The target is the bacterial ribonuclease VapC.

Target sequence: MSYFDSAYIAKFYVDEPDSEAVRRLAERLARVHCCALGRIEVAGVFHRKWREGAFSEREFHEVLAQFTDDCTAGLWTWLSVTDRLIANAAESLRTLSKRITIRSSDALHLACAREHGLRRVYTNDRRMLRAAPAFGIEAMGI

Starting minibinder sequence: MIRLEELKGLNREELRRRARNILSFMYYRVVGYNKELRSEGMEILRVHIKELSEVFENYDDHDEIVEEVIKVIKRFAKSLKEFLEEFRRRKRR

Predicted complex (target, then binder):
């Protein structure tokens, strides 16, 4: 059982250098988990690609519709954002070394993985990679 | 690699979810990443999702459902292969 950050889920839907490796990884895993916040984050990636000209309007709507269908079909397992999760993520920041830089959304993802016993998180984000041990998480990229 | 033998051990709900996901994985790995292939490939995917749904509507026996699901997956794989071969022929013209 494994956790993807939202950037990894987004790579599944696009044609970028490591996208094929991400697709093969997702296929090998029994279940891929992500915090429900990641659903908005993935849609945001597609919207930004449209704004920046990487997607035409048709491509944006097609990819977003495909992602929505996959969510409904259970391709991704979305983990709820609860008041308790938010409080636990904030507590983790309170005790985190001042030398470790992390965004609040990254802390939420790591706390979410921890709460569900998902010890492995796939990400290329250097801040998440550095912060993950403080959450008891083994973070890795392809 | 998806091993179709694993489907035999799944209950009905798990089989439905897994089979649908297998079609999606095949689509995204083969065609869904490519702008030129995506639209036509999506139509092929939709047809086979419908065939898959019809298996669960038209059969009650678990062993029969598993056999029919595997047939849908194999037909989809063949359809994607034929689509790619036809696309490559178009590009060479």
């Amino acid at each position: 059982m494994s956790y993807f950050d939202s950037a990894y889920i987004a790579k599944f839907y696009v044609d970028e250098p490591d996208s094929e490796a991400v697709r093969r990884l997702a296929e090998r895993l029994a279940r891929v988990h992500c915090c429900a916040l990641g659903r908005i984050e993935v849609a945001g990636v597609f919207h930004r690609k449209w704004r920046e000209g990487a997607f035409s309007e048709r491509e944006f709507h097609e990819v977003l519709a495909q992602f929505t269908d996959d969510c409904t079909a259970g391709l991704w397992t979305w983990l709820s954002v609860t008041d308790r999760l938010i409080a636990n993520a904030a507590e983790s920041l309170r005790t985190l070394s001042k030398r470790i830089t992390i965004r609040s959304s990254d802390a939420l993802h790591l706390a979410c993985a921890r709460e569900h016993g998902l010890r492995r998180v796939y990400t290329n984000d250097r801040r998440m990679l550095r912060a993950a041990p403080a959450f008891g998480i083994e973070a890795m990229g392809i | 690699m998806i091993r179709l033998e694993e489907l035999k051990g799944l209950n009905r709900e798990e089989l439905r979810r897994r089979a649908r996901n297998i079609l999606s994985f095949m689509y995204y790995r083969v065609v869904g990443y490519n702008k030129e292939l995506r639209s036509e490939g999506m139509e092929i995917l939709r047809v086979h999702i419908k065939e898959l749904s019809e298996v669960f509507e038209n059969y009650d026996d678990h062993d029969e459902i598993v056999e029919e699901v595997i047939k849908v997956i194999k037909r989809f794989a063949k359809s994607l292969k034929e689509f790619l071969e036809e696309f490559r022929r178009r590009k060479r013209r």

All structures and effects on binding are computed predictions, untested by experiment.

## Variant 1

Against the starting design, p.Arg17Glu/p.Phe25Leu/p.Arg29Asn loses heavily on predicted affinity. Originally, binder Arg17 lies against the like-charged target Arg31, binder Phe25 rests on target Phe12, Ala26, Glu27 and Leu75, and binder Arg29 forms a salt bridge with target Glu27. The variant cannot be placed reliably, so lost aromatic packing and charge pairing are only possible causes.

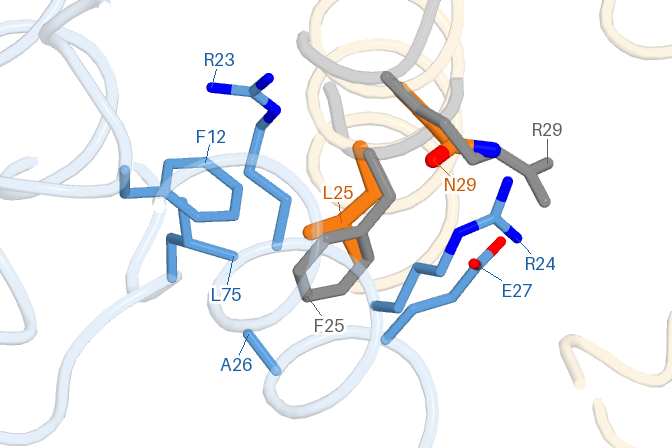
Binder p.Phe25Leu/p.Arg29Asn near target Phe12, Ala26, Glu27 and Leu75, with old side chains gray, new ones orange and target residues blue. These views use one predicted model apiece and draw its polar contacts as dashes; the text counts only contacts that most of the models share.

## Variant 2

The p.Arg17Glu/p.Tyr28Glu/p.Met42Arg variant is predicted to bind far less strongly than the starting design, which remains the current lead. Its binding geometry is uncertain. In the lead, binder Met42 meets target Gln66, while binder Tyr28 contacts target Phe12, Tyr13 and Gln66 and hydrogen-bonds to Asp70. Glutamate at 28 would remove the ring and might repel that aspartate.

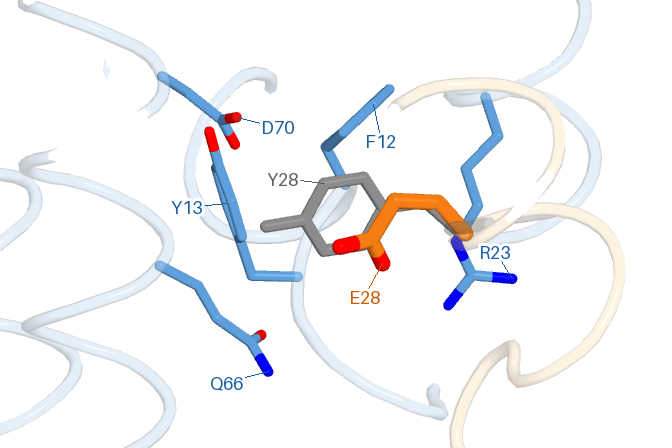
Binder p.Tyr28Glu, superposed on the lead's pose, near target Phe12, Tyr13, Gln66 and Asp70.

## Variant 3

When p.Phe25Glu/p.Tyr28Phe/p.Lys35Asn is compared with the current lead, its computed binding is far worse. No dependable complex emerges. The mutations put a charge at a largely nonpolar contact, remove the hydroxyl available to target Asp70, and take away the lysine paired with target Glu59. Any of these could contribute.

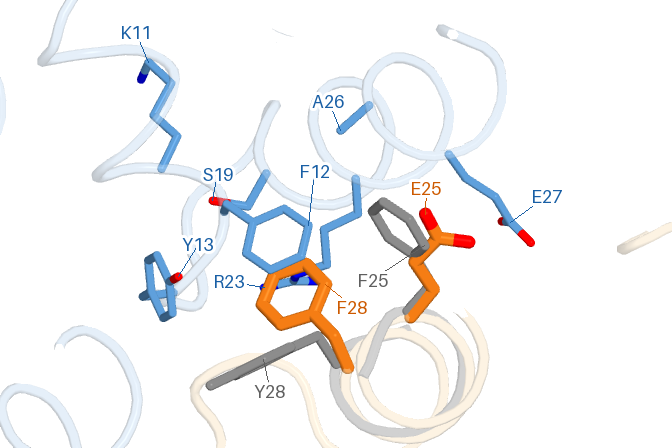
Binder p.Phe25Glu/p.Tyr28Phe, superposed on the lead's pose, near target Phe12, Tyr13, Ala26 and Glu27.

## Variant 4

Against the current lead, p.Arg17Glu/p.Ser24Asn/p.Tyr28Gln falls far behind on predicted affinity. Binder Ser24 only grazes target Asp70, so the larger packing loss is probably at binder position 28, where glutamine can form hydrogen bonds but offers no aromatic face. The variant's own contacts cannot be assigned with confidence.

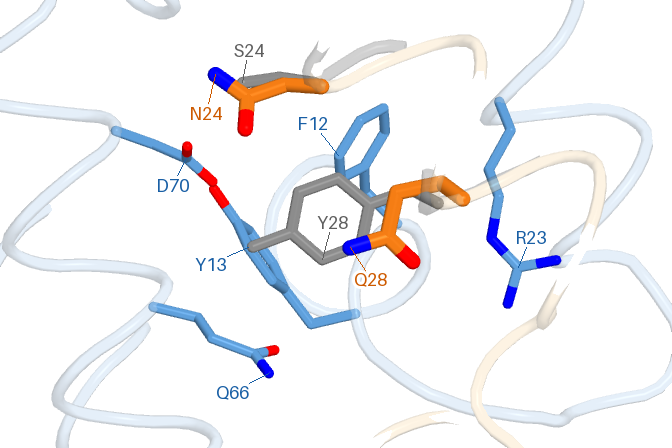
Binder p.Ser24Asn/p.Tyr28Gln, superposed on the lead's pose, near target Phe12, Gln66 and Asp70.

## Variant 5

The p.Ile2Lys/p.Arg17Leu/p.Lys35Asn variant is expected to bind less strongly than the current lead. In the lead, binder Ile2 leans on target Glu27 and binder Lys35 pairs with target Glu59. Leucine at 17 removes a positive charge near target Arg31, but any benefit appears outweighed. The placement is too uncertain to say more.

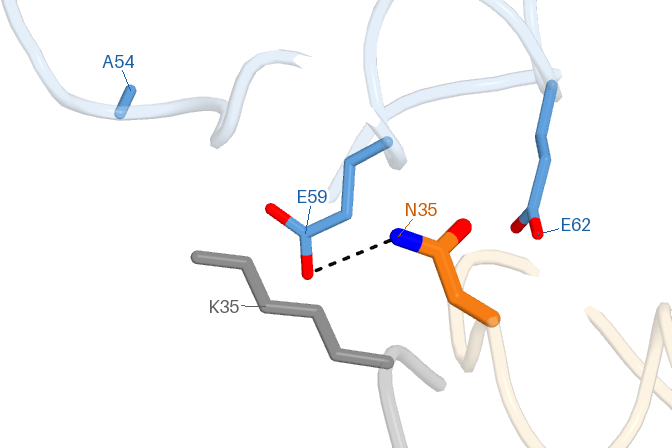
Binder p.Lys35Asn near target Ala54, Glu59 and Glu62.

## Variant 6

When p.Gly32Tyr/p.Tyr33Ala/p.Met42Arg is set against the current lead, its modelled binding is far better. Binder Gly32 has no consistent contact, whereas Tyr32 lies against target Tyr13, Arg23 and Gln66 and hydrogen-bonds to the Tyr13 backbone. Binder Ala33 gives up the old ring's contacts with target Asp15 and Arg23. Binder Arg42 retains the contact with target Gln66 and adds Ala65 and a salt bridge to Asp69.

The binder also shifts, and its Arg20 gains hydrogen bonds to the backbone of target Ala73 and Gly74. New packing, charge pairing and repositioning may all help, and no single mutation can be credited. All three are carried forward in the new lead.

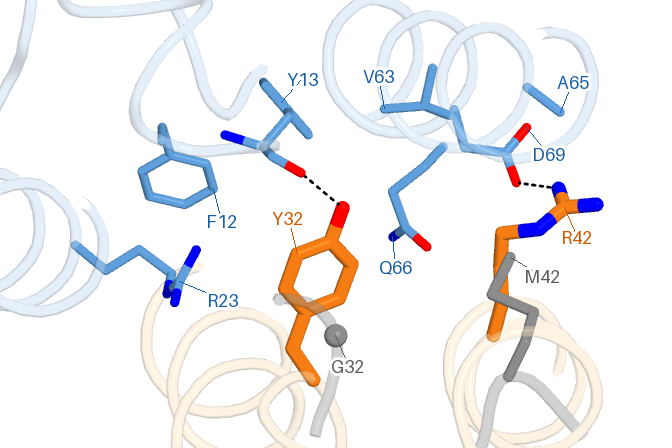
Binder p.Gly32Tyr/p.Met42Arg near target Tyr13, Arg23, Gln66 and Asp69.

## Variant 7

Against the current lead, p.Arg17Glu/p.Tyr32Ile/p.Ala33Tyr loses by a wide margin on predicted affinity. The complex is poorly defined. Isoleucine cannot reproduce a tyrosine side chain's hydrogen bond to the target Tyr13 backbone, but the charge reversal at binder position 17 and the restored bulk at 33 may also matter.

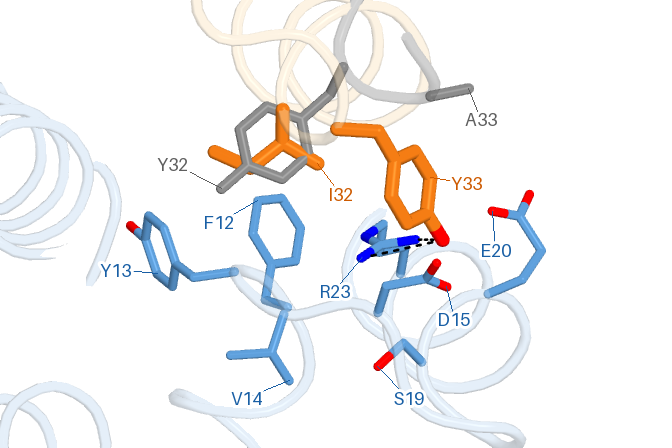
Binder p.Tyr32Ile/p.Ala33Tyr near target Tyr13, Asp15, Glu20 and Arg23.

## Variant 8

The p.Arg20His/p.Ile49Arg/p.Val55Ile variant is predicted to bind more strongly than the current lead. Binder Ile49 only brushes target Ala73, whereas Arg49 settles against it and forms a salt bridge with target Asp70. This plausibly outweighs the hydrogen bonds to target Ala73 and Gly74 that binder His20 gives up. Position 55 has no lasting contact before or after.

Elsewhere, binder Arg17 gains a hydrogen bond to the target Ala30 backbone, and binder Lys35 moves from target Glu59 to Asp15. The variant becomes the current lead, with all three mutations retained.

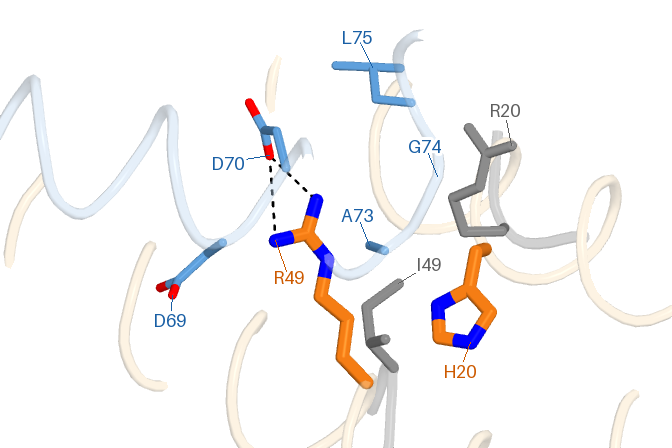
Binder p.Arg20His/p.Ile49Arg near target Asp70, Ala73 and Gly74.

## Variant 9

When p.Arg18Lys/p.Phe25Tyr/p.Ser39Val is compared with the current lead, its computed binding is worse. Binder Tyr25 keeps the phenylalanine's contacts and adds a hydrogen bond to the target Ala26 backbone, while Lys18 and Val39 make little or no contact. Binder Arg17 loses its bond to target Ala30, but otherwise the contacts do not explain the decline.

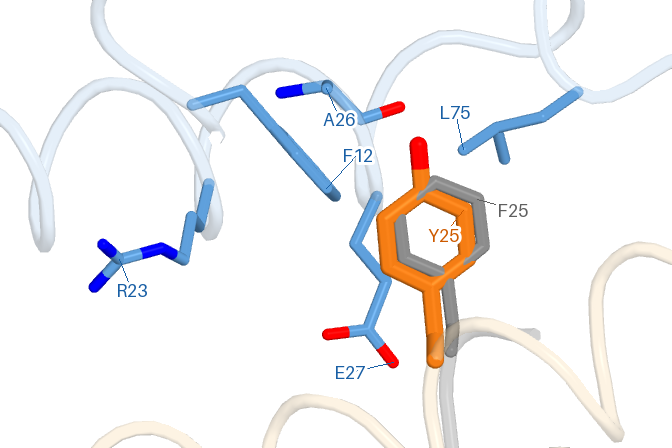
Binder p.Phe25Tyr near target Phe12, Ala26, Glu27 and Leu75.

## Variant 10

Against the current lead, p.His20Arg/p.Phe25Tyr/p.Arg49Glu loses heavily on modelled affinity. Binder Glu49 disengages from the target, and the restored Arg20 takes over the salt bridge with target Asp70. Binder Tyr25 again bonds to target Ala26. The replacement bridge does not rescue the variant, which suggests that an acid at 49 is poorly suited to this acidic stretch of the target.

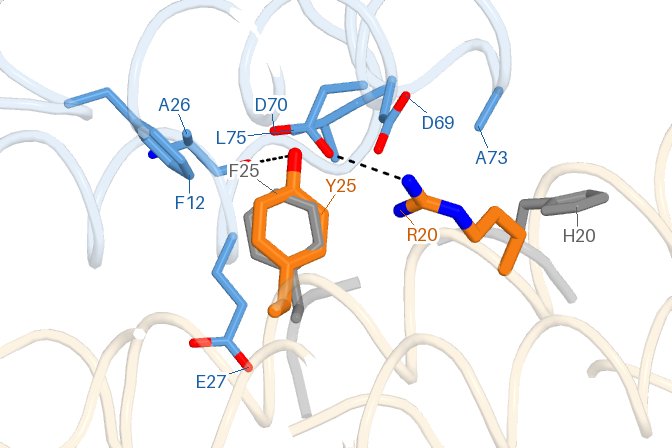
Binder p.His20Arg/p.Phe25Tyr near target Phe12, Ala26, Asp70 and Ala73.

## Variant 11

The p.Phe25Arg/p.Tyr28Asn/p.Arg42Asn variant is expected to bind much less strongly than the current lead. It has no reliable docked arrangement. In the lead, both binder rings contact target Phe12, and binder Arg42 now hydrogen-bonds to the target Glu62 backbone. Replacing the rings with polar side chains probably dismantles the nonpolar center of the interface.

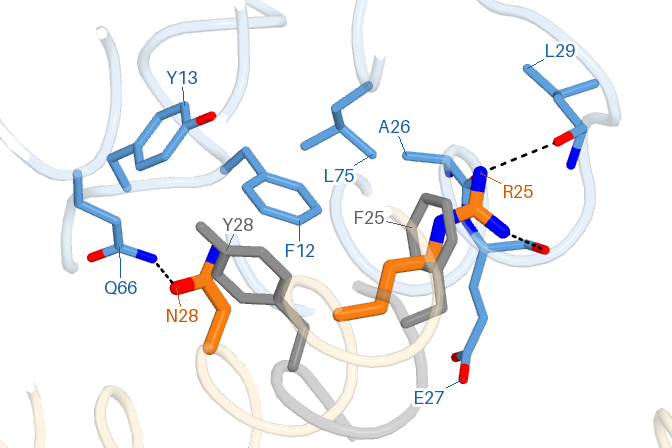
Binder p.Phe25Arg/p.Tyr28Asn near target Phe12, Ala26, Gln66 and Leu75.

## Variant 12

When p.Phe25Asn/p.Arg29Lys/p.Tyr32Lys is weighed against the current lead, its predicted binding is far worse. Its contacts remain unresolved. Lysine at binder position 29 preserves the charge that pairs with target Glu27, so the likelier cause is the loss of rings that cover target Phe12 and Leu75 on one side and Tyr13 and Arg23 on the other.

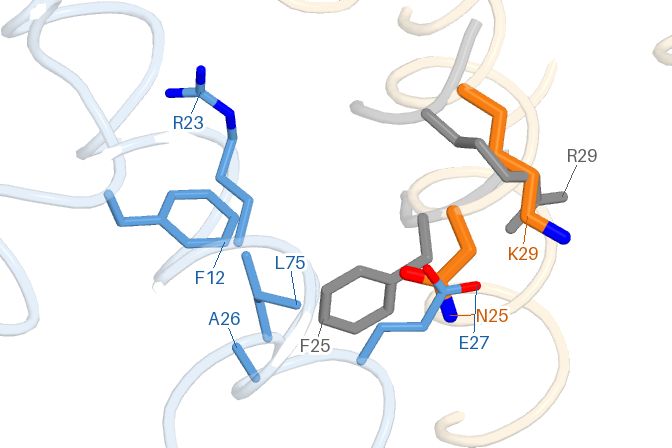
Binder p.Phe25Asn/p.Arg29Lys, superposed on the lead's pose, near target Phe12, Glu27 and Leu75.

## Variant 13

Against the current lead, p.Arg17Glu/p.Arg38Tyr/p.Arg42His trails far behind on computed affinity. Binder Glu17 forms a salt bridge with target Arg31 but loses the backbone bond to Ala30. Binder Tyr38 forfeits the arginine's salt bridge with target Asp15, and binder His42 hydrogen-bonds to target Asp69 instead of Glu62. Resolving one like-charge contact apparently cannot compensate for removing three arginines from a largely acidic site.

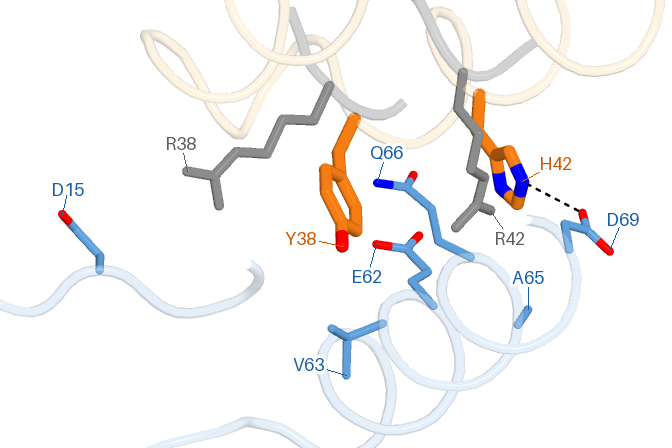
Binder p.Arg38Tyr/p.Arg42His near target Asp15, Glu62, Gln66 and Asp69.

## Variant 14

The p.Arg17Met/p.Tyr28Trp/p.Arg29Asp variant is predicted to bind far less strongly than the current lead. Binder Trp28 still contacts target Phe12 but lacks the tyrosine's hydrogen bonds to Gln66 and Asp70, suggesting that a ring alone is insufficient. Binder Asp29 pairs with target Arg24 but may repel Glu27, the former partner. Binder Met17 stays against target Arg31 without bonding to Ala30.

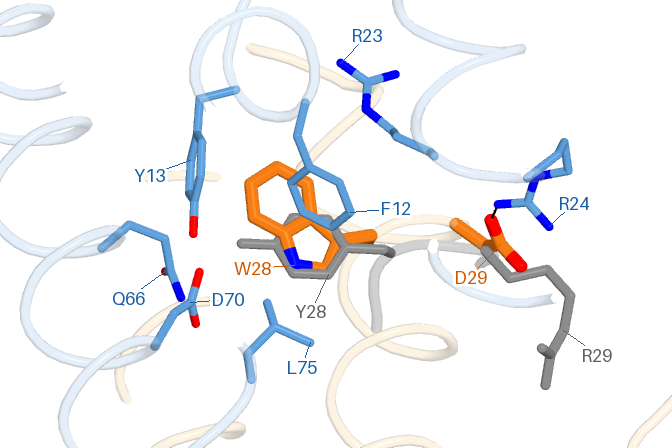
Binder p.Tyr28Trp/p.Arg29Asp near target Phe12, Arg24, Gln66 and Asp70.

## Variant 15

When p.Arg17Leu/p.Tyr27Asn/p.Tyr28Gln is compared with the current lead, its modelled binding is far worse. Binder Gln28 reaches target Phe12 and Arg23 but no longer engages Gln66 or Asp70, and binder Leu17 and Asn27 contribute little contact. The bonds from binder Tyr32 to target Tyr13 and from binder Arg38 to target Asp15 also disappear, suggesting a broader loosening.

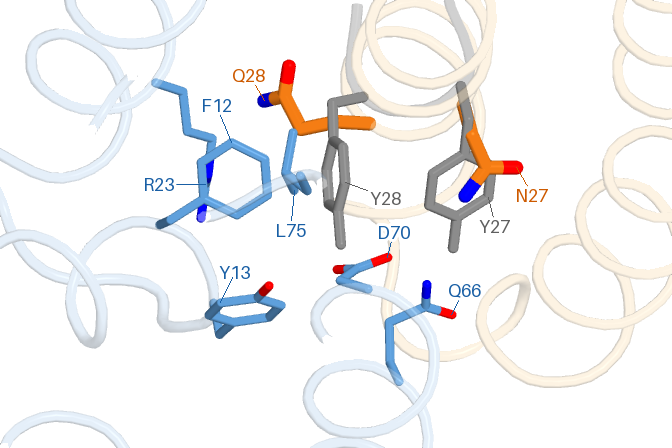
Binder p.Tyr27Asn/p.Tyr28Gln near target Phe12, Arg23, Gln66 and Asp70.

## Variant 16

Against the current lead, p.Phe25Leu/p.Tyr27Trp/p.Tyr28Pro suffers a large loss in predicted affinity. No trustworthy placement is obtained. Both binder rings that meet target Phe12 are gone, and proline, which lacks a backbone amide hydrogen, may also distort the binder's second helix, where all three mutations lie.

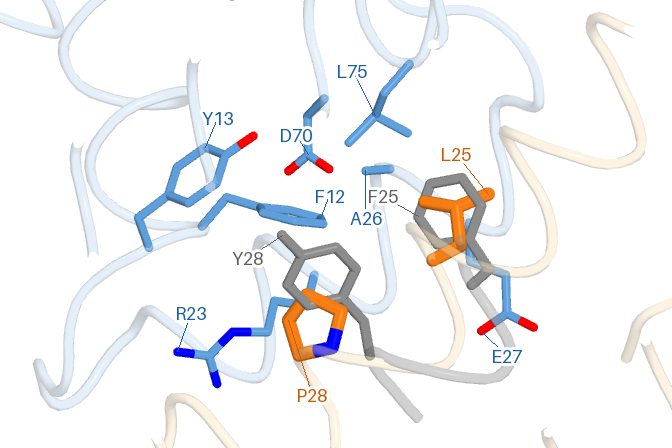
Binder p.Phe25Leu/p.Tyr28Pro near target Phe12, Ala26, Asp70 and Leu75.

## Variant 17

The p.Arg17Lys/p.Tyr32Leu/p.Ala33Phe variant is expected to bind much less strongly than the current lead. Binder Leu32 contacts target Phe12 and Arg23 but loses the backbone bond to Tyr13, and binder Lys17 loses that to target Ala30. In the binder's loop, Phe33 adds packing against target Glu20 and Arg23. The extra nonpolar bulk may fit poorly or fail to offset the lost bonds.

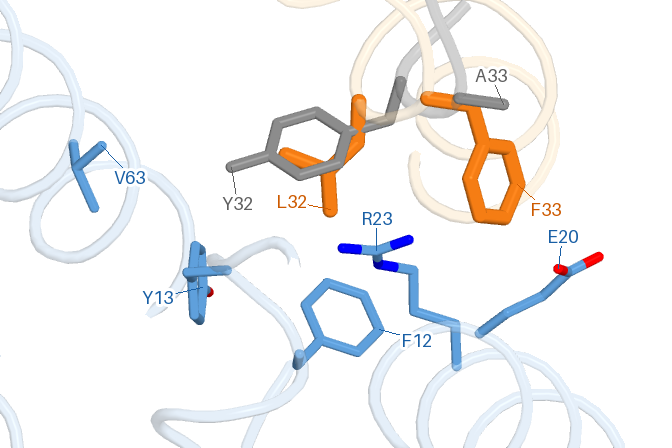
Binder p.Tyr32Leu/p.Ala33Phe near target Phe12, Tyr13, Glu20 and Arg23.

## Variant 18

When p.Phe25Tyr/p.Tyr27Phe/p.Arg29Met is set against the current lead, its computed binding is about equivalent, and the lead is kept. Binder Met29 exchanges the salt bridge with target Glu27 for packing along Arg23, Arg24 and Glu27. Binder Tyr25 adds its bond to target Ala26, and position 27 remains peripheral. The salt bridge therefore seems replaceable, at least in this combination.

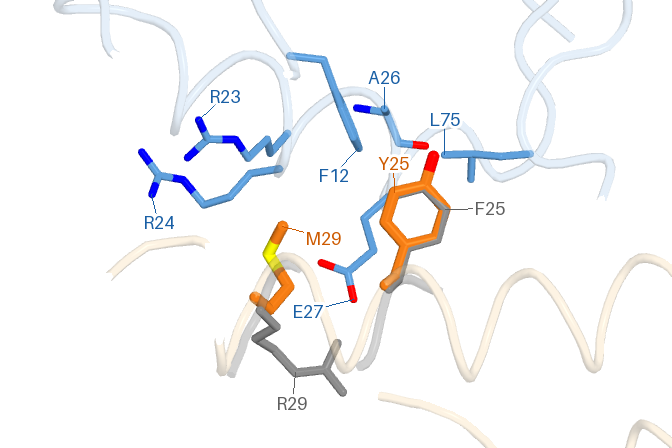
Binder p.Phe25Tyr/p.Arg29Met near target Arg23, Arg24, Ala26 and Glu27.

## Variant 19

Against the current lead, p.Phe25Tyr/p.Tyr27Phe/p.Tyr32Gly roughly ties on predicted affinity and is not adopted. Binder Gly32 loses the contacts with target Tyr13, but binder Ala33 now lies against target Val14 and Asp15, and binder Tyr25 bonds to target Ala26. Binder Phe27 only skims target Gln66. The new contacts may compensate for the missing ring, and the tie cautions against crediting Tyr32 alone for the gain in variant 6.

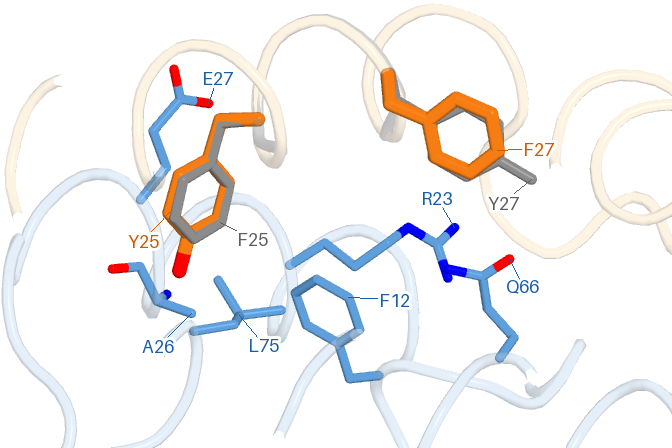
Binder p.Phe25Tyr/p.Tyr27Phe near target Phe12, Ala26, Gln66 and Leu75.

## Final design

The best design is variant 8, which differs from the start by p.Arg20His/p.Gly32Tyr/p.Tyr33Ala/p.Met42Arg/p.Ile49Arg/p.Val55Ile. It is predicted to bind far better than the starting design, and its interface is modelled with confidence.

Final sequence: MIRLEELKGLNREELRRRAHNILSFMYYRVVYANKELRSEGREILRVHRKELSEIFENYDDHDEIVEEVIKVIKRFAKSLKEFLEEFRRRKRR

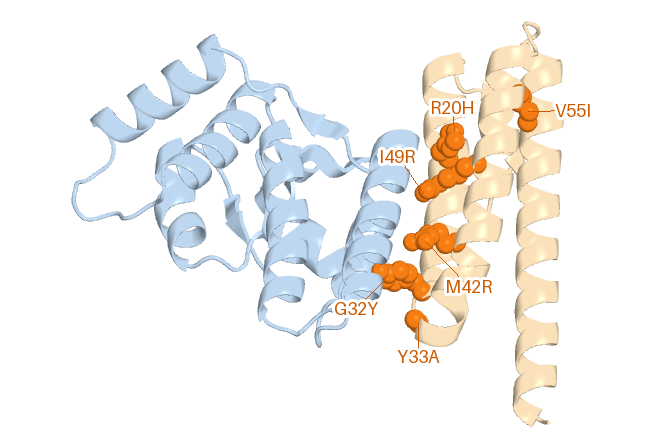
The final complex, with the target pale blue, the binder pale orange and side chains that differ from the start as orange spheres.

The predictions favor an aromatic center on the binder's second helix. Position 25 suits phenylalanine, or in some combinations tyrosine, against target Phe12, Ala26 and Leu75. Position 28 suits tyrosine, which both covers target Phe12 and hydrogen-bonds to Gln66 and Asp70. Tyrosine at 32 reaches target Tyr13, although glycine is tolerated in one combination, in both cases beside a small alanine at 33.

Around this center, the predictions favor long, positively charged side chains facing target acids: binder Arg29 at target Glu27, binder Lys35 and Arg38 at target Asp15, binder Arg42 near target Glu62 and Asp69, and binder Arg49 at target Asp70. Methionine appears to be an alternative at 29. Binder Arg17 seems worth keeping despite the nearby target Arg31, since it bonds to the target Ala30 backbone and every variant replacing it fares worse.

The predictions disfavor nonaromatic residues at 25, any tested replacement of Tyr28, acids at 29 or 49, and a branched aliphatic residue at 32 combined with a ring at 33. Because mutations are always assessed in groups, each of these preferences remains an inference.